# Reshaping a minibinder for a beta-lactamase hydrolase domain

The target comes from a beta-lactamase hydrolase domain-containing protein of Aliiroseovarius sp.: MIPGLEDVDVKALDDRVTVAGQIRPDHVPAIAAAGFACVMMNRPEHEEYGQPDWGAIITACEAAGIEARYAPMSDRASALQAVDLFRMALSEVDGPIFAFCRSGARCEILYQAALG

The starting binder has 72 residues: NELEKLFKKLSPKKQKMVKEMIKVMKEEKKEYKKAKKEAKAGKVSAELPEIILKDMALFLFIFFKFLEMGED

Computed backbone of the complex, before any changes:
């Protein structure tokens, strides 16, 4: 349980990658305090009505001193791109990655594909 | 028996990938069933089950794409 993320479904896959369901900008300070170097969004913007704005999450990440990366998966083409973007993040980010989508499932599948 | 033989031919890395992807697929199936029930009850959007089903189809696409690419 990460303090401040009690209302988010969070799952550590290993020491590099934690996956989660949808976050809000006000969750980002807790993600940063837990030691994550990067927040990655694996769902497209505007997927559901009322979905938090990615721009607001980016702003919160900038204020907290952590990277924000956008790697959405919503069709076959974007899925292949998202695997590549996940691999880039694993190579480029120095530290653990907090990846989120609607439920965390897309994030987990993308990570497993990135490792293959 | 035949499925088990095919699985054992995969590298240890690919075997781990298959196991983890199956776990995620099982969890998404549970989420799909829950979403259908709740959408019928008016508790969540009628579109939520469709979003989950679309994701499951994409997971299968990724599964075959990256499993087939492997050294198996």
């Amino acid at each position: 349980m990460i303090p401040g993320l009690e209302d988010v479904d969070v799952k550590a896959l290993d020491d590099r990658v934690t996956v989660a369901g949808q976050i809000r900008p006000d969750h980002v300070p807790a993600i940063a305090a837990a030691g994550f170097a990067c927040v990655m969004m694996n769902r497209p913007e505007h997927e559901e009505y009322g979905q938090p704005d990615w721009g607001a999450i980016i702003t919160a990440c900038e204020a907290a001193g952590i990277e924000a990366r956008y790697a959405p998966m919503s069709d076959r083409a974007s899925a292949l791109q998202a695997v590549d973007l996940f691999r880039m993040a694993l190579s480029e980010v120095d530290g653990p990655i907090f990846a989120f989508c609607r439920s965390g499932a897309r994030c987990e599948i993308l990570y497993q594909a990135a490792l293959g | 028996n035949e499925l088990e033989k095919l699985f054992k031919k995969l590298s240890p890395k690919k075997q781990k990938m298959v196991k983890e992807m199956i776990k995620v697929m099982k969890e998404e199936k549970k989420e799909y069933k829950k979403a259908k029930k709740e959408a019928k009850a008016g508790k969540v959007s009628a579109e939520l089950p469709e979003i989950i089903l679309k994701d499951m189809a994409l997971f299968l696409f990724i599964f075959f794409k990256f499993l087939e690419m492997g050294e198996d």

The target's site combines nonpolar side chains (Met73, Ala79, Leu80, Ala105, Ile109, Ala113) with charged ones (Glu47, Glu48, Arg76, Arg102, Arg106, Glu108). The binder covers it with its second and third helices.

All structures and outcomes here are computed, and no affinity has been measured. Each design mutates the best binder so far, the incumbent, and is compared with it.

## 1. I51K and K54S

Binder Ile51 rests against target Glu47, while Lys54 grazes target Ser74. The design is predicted to bind worse, and the model cannot place it reliably. Lysine might seem a natural partner for glutamate, but nonpolar packing may matter more here. Either mutation could be responsible.

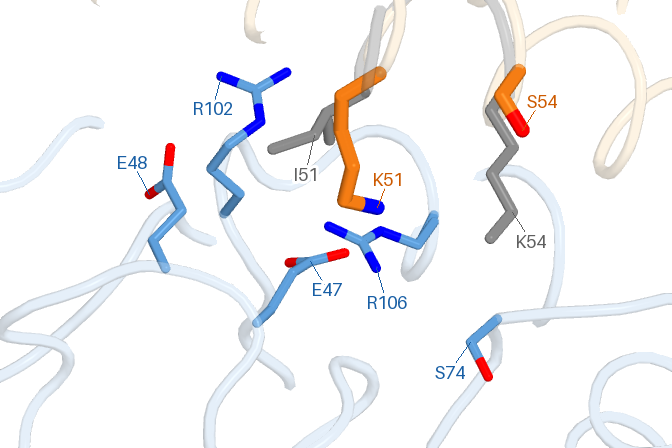
I51K and K54S overlaid on the earlier pose near target Glu47 and Ser74, with old side chains gray, new ones orange and target residues blue. Throughout, dashed lines are the polar contacts of just the one model drawn; only those that persist from model to model count as bonds in the text.

## 2. V24L and F59W

Binder Val24 touches target Ala105, Glu108 and Ile109, and Phe59 lies against target Met73, Ala105, Arg106 and Ile109. Predicted binding is weaker, with no dependable pose. Enlarging two side chains that share the same target surface may overcrowd it.

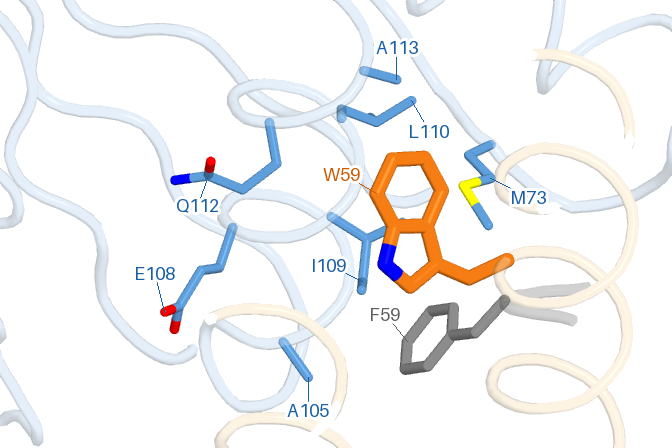
F59W overlaid on the earlier pose, near target Met73, Ala105 and Ile109.

## 3. K65I

Lys65, in the binder's third helix, leans on target Leu80. Replacing it is predicted to improve binding, so this design becomes the incumbent.

Ile65 only brushes Leu80, while binder Met21 gains contact with target Gln112. Removing a charge beside a leucine may help, although the local contacts offer little explanation.

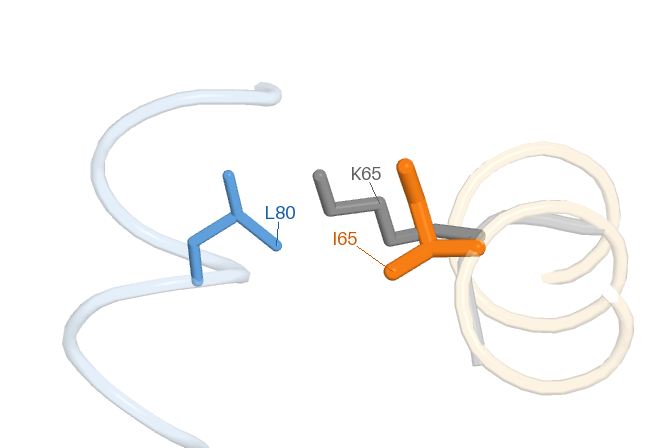
K65I beside target Leu80.

## 4. M17I, E20K and V24I

In the binder's second helix, Met17 touches target Leu115, Glu20 touches Gln112 near the similarly charged Glu108, and Val24 meets Ala105, Glu108 and Ile109. This design is predicted to bind far better, and all three mutations carry forward.

Ile17 reaches target Gln112 as well as Leu115, and Lys20 stays against Gln112. Ile24 keeps Glu108 and Ile109, though it and binder Glu28 ease away from Ala105. Relief of acid-to-acid repulsion and closer packing at position 17 are plausible reasons, but no mutation can be credited alone.

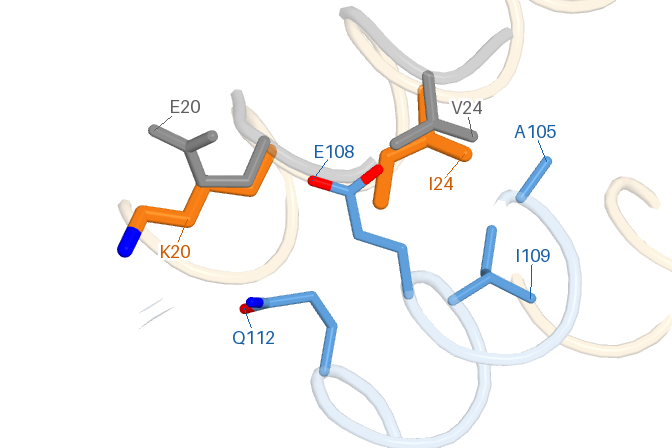
V24I and E20K with target Ala105, Glu108, Ile109 and Gln112.

## 5. M21S, I24Y and I52D

Binder Met21 covers target Ile109, Gln112 and Ala113, Ile24 meets Glu108 and Ile109, and Ile52 lies along Arg102. The result is much less likely to bind, by the model, and its placement is uncertain. Serine and aspartate remove nonpolar surface while tyrosine adds bulk, and any of these could disturb the fit.

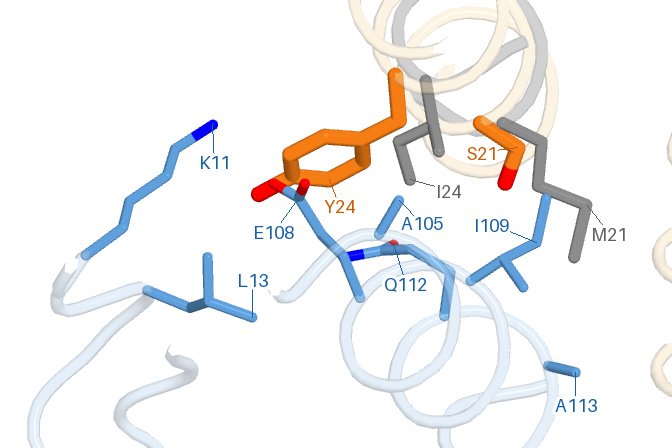
I24Y and M21S overlaid on the earlier pose, near target Glu108, Ile109 and Gln112.

## 6. K13R

The incumbent's Lys13 lightly touches target Leu115. Arginine here is predicted to impair binding greatly.

Arg13 hydrogen-bonds to the Leu115 backbone, and binder Glu28 and Phe66 gain contacts with target Arg102 and Ala113. However, binder Ile17 loses target Gln112 and Leu115, and Met21 loses Gln112. The new bonds apparently fail to repay the packing lost along this helix.

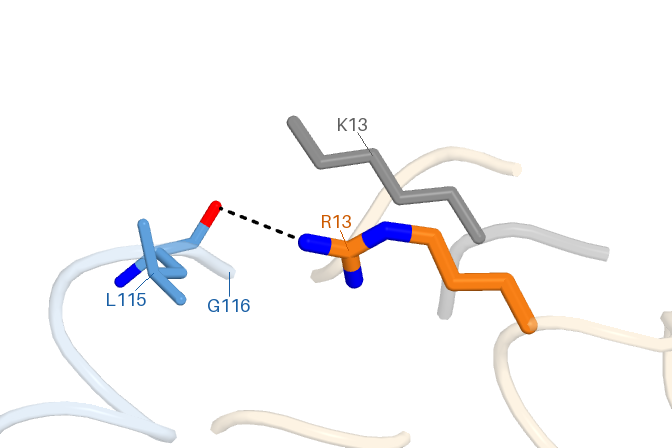
K13R beside target Leu115 and Gly116.

## 7. E28N

Binder Glu28 sits loosely by target Arg102, Ser103 and Ala105. With asparagine, predicted binding is far weaker.

Asn28 only skims Ala105. Binder Phe66 gains target Ala113, but Ile17 and Met21 lose the same contacts as in design 6. The shorter, neutral side chain cannot form a salt bridge with Arg102, which may leave the helix less well anchored.

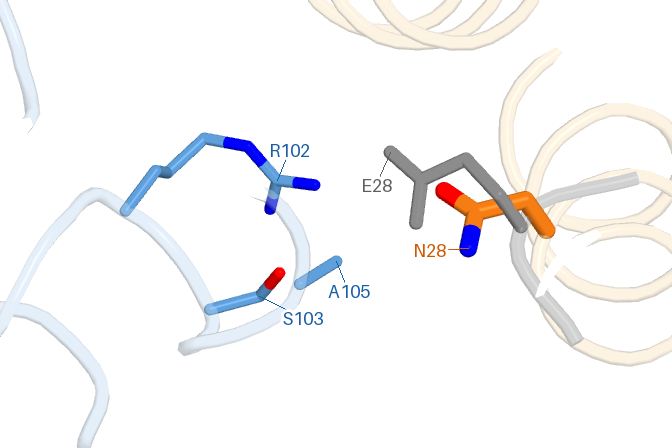
E28N near target Arg102, Ser103 and Ala105.

## 8. K20S, L58W and F59Y

Binder Lys20 touches target Gln112, Leu58 fits against the target stretch from Met73 to Arg76, and Phe59 occupies the patch around Met73 and Ile109. The combination is predicted to be very damaging, and no trustworthy pose emerges. Tryptophan's bulk or tyrosine's hydroxyl may be hard to accommodate, though shortening Lys20 could also contribute.

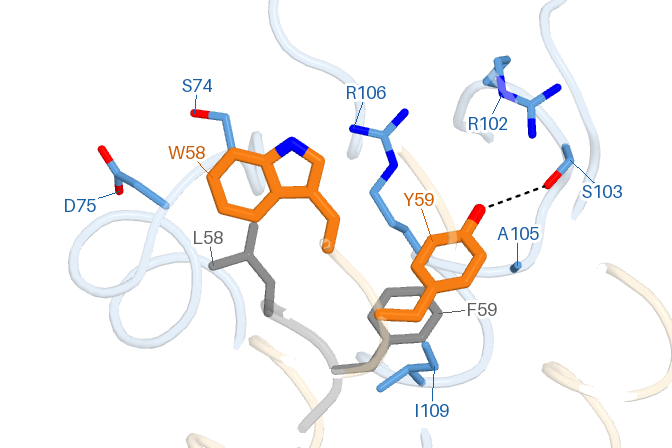
F59Y and L58W near target Ser74, Asp75, Arg106 and Ile109.

## 9. I52T and F59R

Binder Ile52 contacts target Arg102, and the Phe59 ring meets target Met73, Ala105, Arg106 and Ile109. This pair is predicted to bind much worse, leaving the binder's position unresolved. Both mutations add polarity, and Arg59 would bring a positive charge into a largely nonpolar patch beside target Arg106.

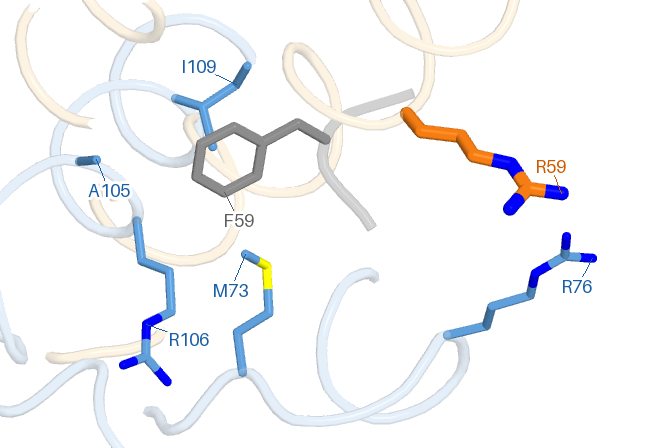
F59R overlaid on the earlier pose, among target Met73, Arg106 and Ile109.

## 10. I52K

This time Ile52, the binder's contact with target Arg102, changes alone. The mutation is predicted to impair binding severely, and the model finds no convincing arrangement.

Repulsion from Arg102 may contribute, but the designs containing aspartate or threonine here also fare poorly, albeit with other mutations. Loss of nonpolar packing against the arginine fits all three.

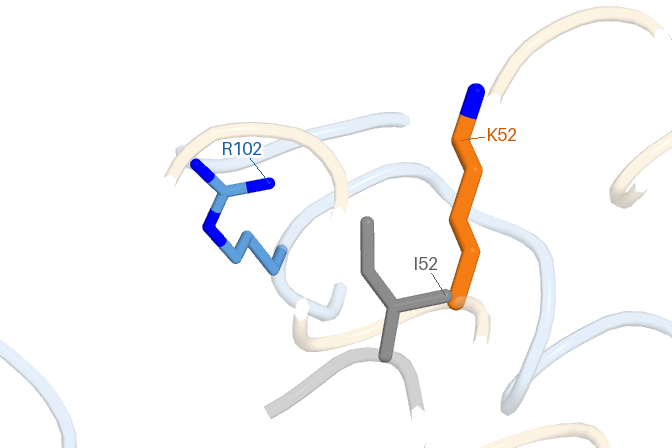
I52K beside target Arg102.

## 11. E47M, L58P and F61Y

The binder's Glu47 grazes the target's Glu47, Glu48 and Tyr49. Binder Leu58 lies along target Met73 to Arg76, and Phe61 rests on Arg76 and Leu80. Predicted binding drops sharply, with no reliable pose. Proline is the natural suspect because it interrupts a helix's backbone hydrogen bonds, but its effect is not isolated.

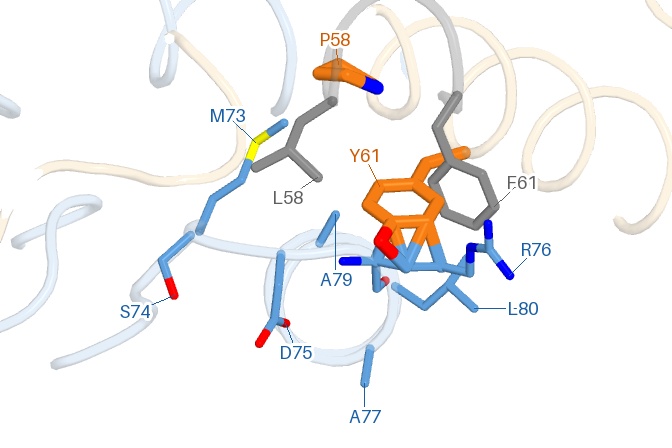
F61Y and L58P near target Met73, Arg76 and Leu80.

## 12. I51L and L58R

Binder Ile51 touches target Glu47 and Glu48, while Leu58 covers target Met73 to Arg76. By the model, this design is far less likely to bind.

Leu51 contacts target Glu48 and Arg102. Arg58 forms a salt bridge with target Glu47, but leaves Asp75 and Arg76 and approaches the positive Arg106. Target Arg102 gains salt bridges with binder Glu28 and Asp55 while losing Leu48 and Ile52. Repulsion and displaced packing may outweigh the new charge pairs.

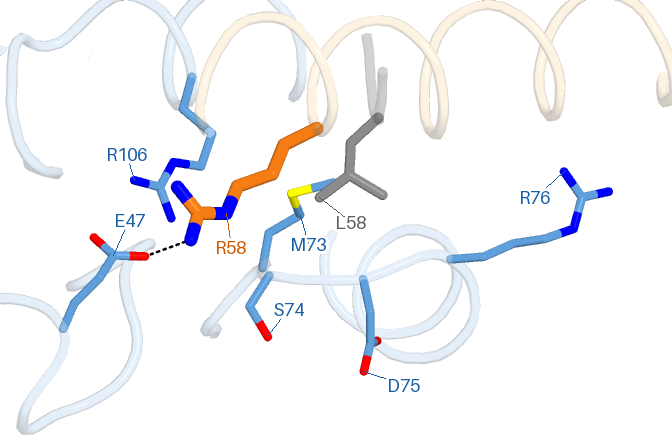
L58R with target Glu47, Met73, Ser74 and Arg106.

## 13. I24A

Binder Ile24 sits against target Glu108 and Ile109. Trimming it to alanine is predicted to be highly damaging, and the pose becomes uncertain. Alanine suits helices well, so the likelier problem is that a lone methyl group cannot fill the space against the target.

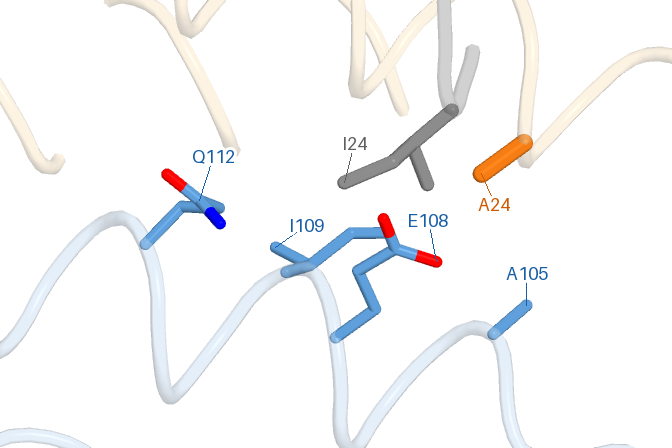
I24A near target Ala105, Glu108 and Ile109.

## 14. F59N

Binder Phe59, which spans target Met73, Ala105, Arg106 and Ile109, now changes by itself. The design is predicted to bind far worse.

Asn59 retains only Ile109, and binder Ile62 and Leu48 lose target Met73 and Arg102, respectively. A new salt bridge from binder Asp55 to Arg102 does not appear to compensate. With the tryptophan, tyrosine and arginine designs, this suggests a space suited to phenylalanine's size and lack of polarity.

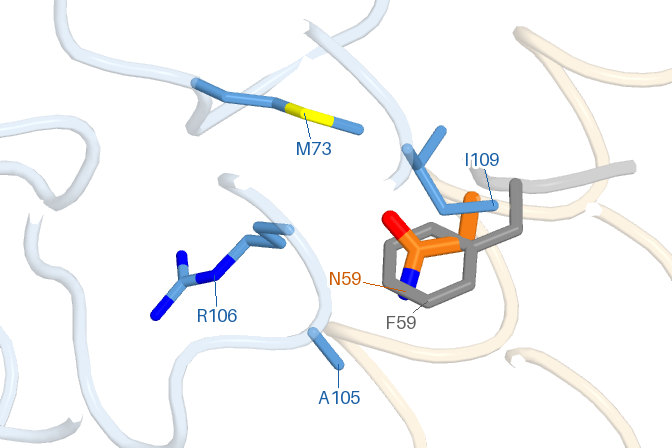
F59N among target Met73, Ala105, Arg106 and Ile109.

## 15. L48M and L58F

Binder Leu48 lies against target Arg102, and Leu58 against target Met73 to Arg76. Predicted binding is much weaker, and the binder cannot be placed with confidence. Both replacements are hydrophobic, so shape is the likelier issue, whether from the rigid ring at 58 or the unbranched chain at 48.

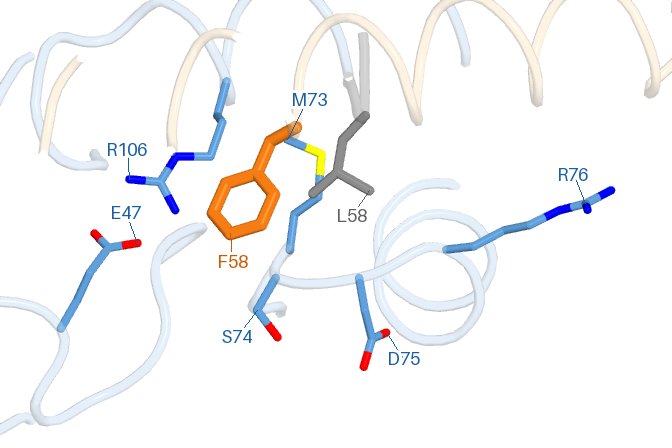
L58F near target Met73, Ser74, Asp75 and Arg76.

## 16. M25L, F61H and F66Y

Binder Met25 brushes target Ile109, Phe61 contacts Arg76 and Leu80, and Phe66 meets Gly116. Together these mutations are predicted to impair binding greatly.

Leu25 has no consistent target contact, His61 keeps Arg76 but loses Leu80, and Tyr66 stays on Gly116. Binder Glu28 gains a salt bridge with target Arg102. Uncovering Leu80 may be costly, although the three effects cannot be separated.

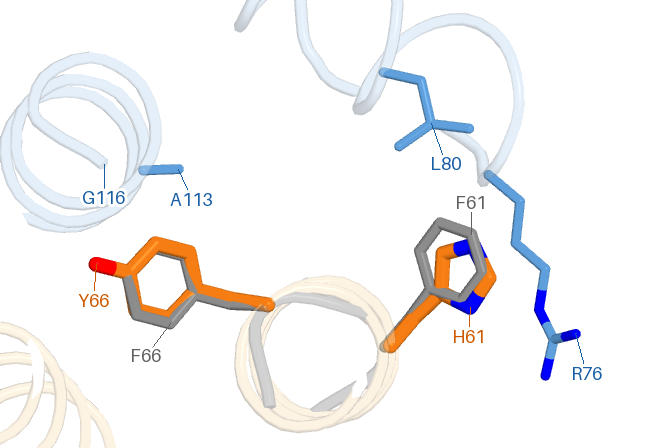
F66Y and F61H with target Arg76, Leu80, Ala113 and Gly116.

## 17. I51L and M69K

Binder Ile51 rests on target Glu47 and Glu48, whereas Met69 has no lasting target contact. The pair is predicted to be advantageous, and both mutations enter the incumbent.

Leu51 keeps both glutamates, and Lys69 stays off the interface. Binder Glu28 gains a salt bridge with target Arg102, while Lys54 loses Ser74. Leucine's greater helix propensity or a more polar surface at 69 might help, but the contacts do not decide between them. Since I51L also appears in design 12, L58R now looks the likelier cause of that loss.

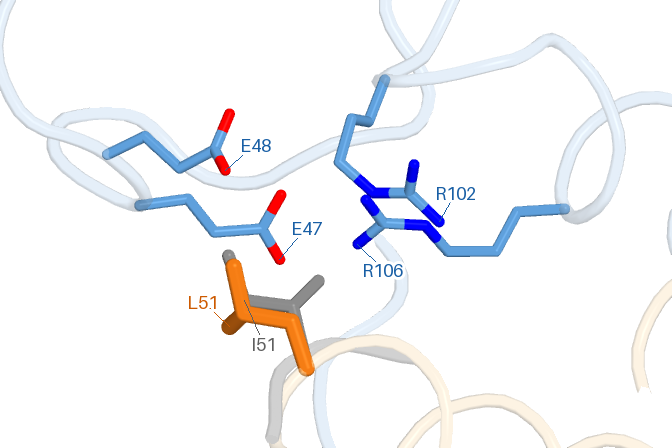
I51L near target Glu47, Glu48, Arg102 and Arg106.

## 18. G42K, L51I and I62V

Gly42 sits in a binder loop without steady target contact. Binder Leu51 touches target Glu47 and Glu48, and Ile62 meets Met73, Ala79 and Ile109. This design is predicted to bind much worse, with no credible pose. Valine removes nonpolar bulk, and replacing glycine may restrict the loop that leads into the third helix.

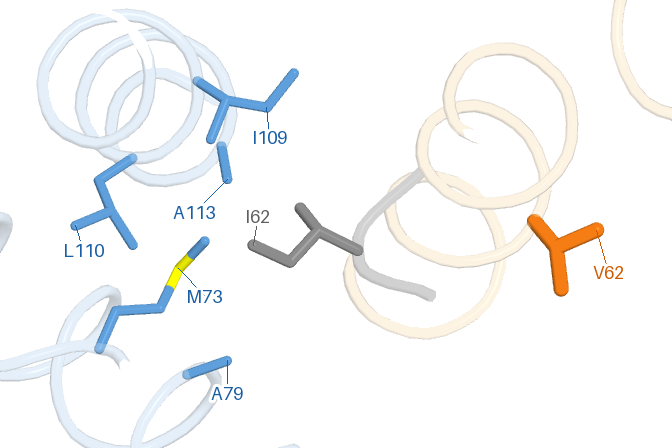
I62V overlaid on the earlier pose, near target Met73, Ala79 and Ile109.

## 19. L51I and I62V

Here Gly42 stays, while the same mutations alter the binder's contacts with target Glu47 and Glu48 (Leu51) and with Met73, Ala79 and Ile109 (Ile62). Predicted binding is weaker than the incumbent's.

Ile51 keeps only Glu48, and Val62 merely grazes its target neighbors, so looser packing at either position could be the cause. The loss is smaller than in design 18, suggesting that G42K does additional harm there.

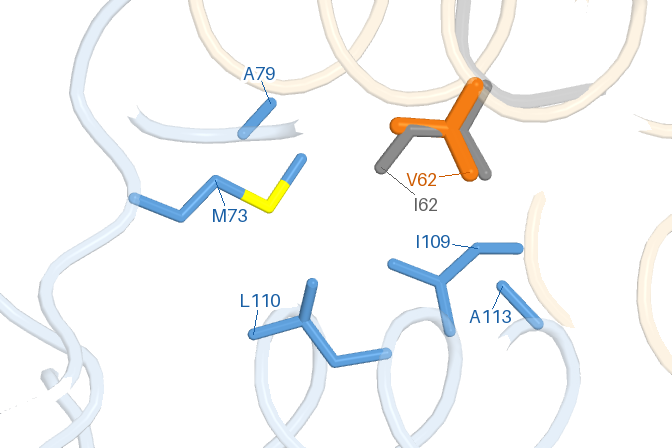
I62V near target Met73, Ala79, Ile109 and Ala113.

## The resulting binder

Design 17 is the best overall: NELEKLFKKLSPKKQKIVKKMIKIMKEEKKEYKKAKKEAKAGKVSAELPELILKDMALFLFIFFIFLEKGED

It carries M17I, E20K, V24I, I51L, K65I and M69K. Its interface is modelled with confidence, and it is predicted to bind far better than the starting binder.

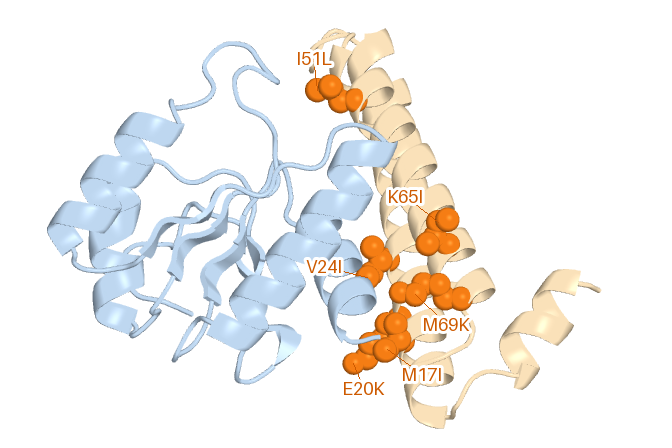
The final complex, with the target pale blue, the binder pale orange and side chains that differ from the start as orange spheres.

## What this target wants

The predictions favor closely fitted nonpolar side chains around target Met73 and Ile109: binder Phe59, Ile62, Leu58, Ile24 and Met21. Binder Phe61 covers target Leu80, and Ile17 extends the packing to Gln112 and Leu115. Even charged target residues appear to suit aliphatic partners, with binder Leu48 and Ile52 on Arg102 and Leu51 on Glu47 and Glu48. The single-mutation evidence is clearest for positions 24, 52 and 59.

Around this core, the favored design has binder Glu28 paired with target Arg102, Asp55 with Arg106, and Lys13 hydrogen-bonded to the Leu115 backbone. It also has lysine instead of an acid at 20, near target Glu108, and an uncharged residue at 65.

The predictions disfavor shrinking the core side chains, making them polar, placing larger rings at 58 or 59, and putting proline in the third helix. They also argue against gaining a salt bridge or hydrogen bond at the expense of existing packing.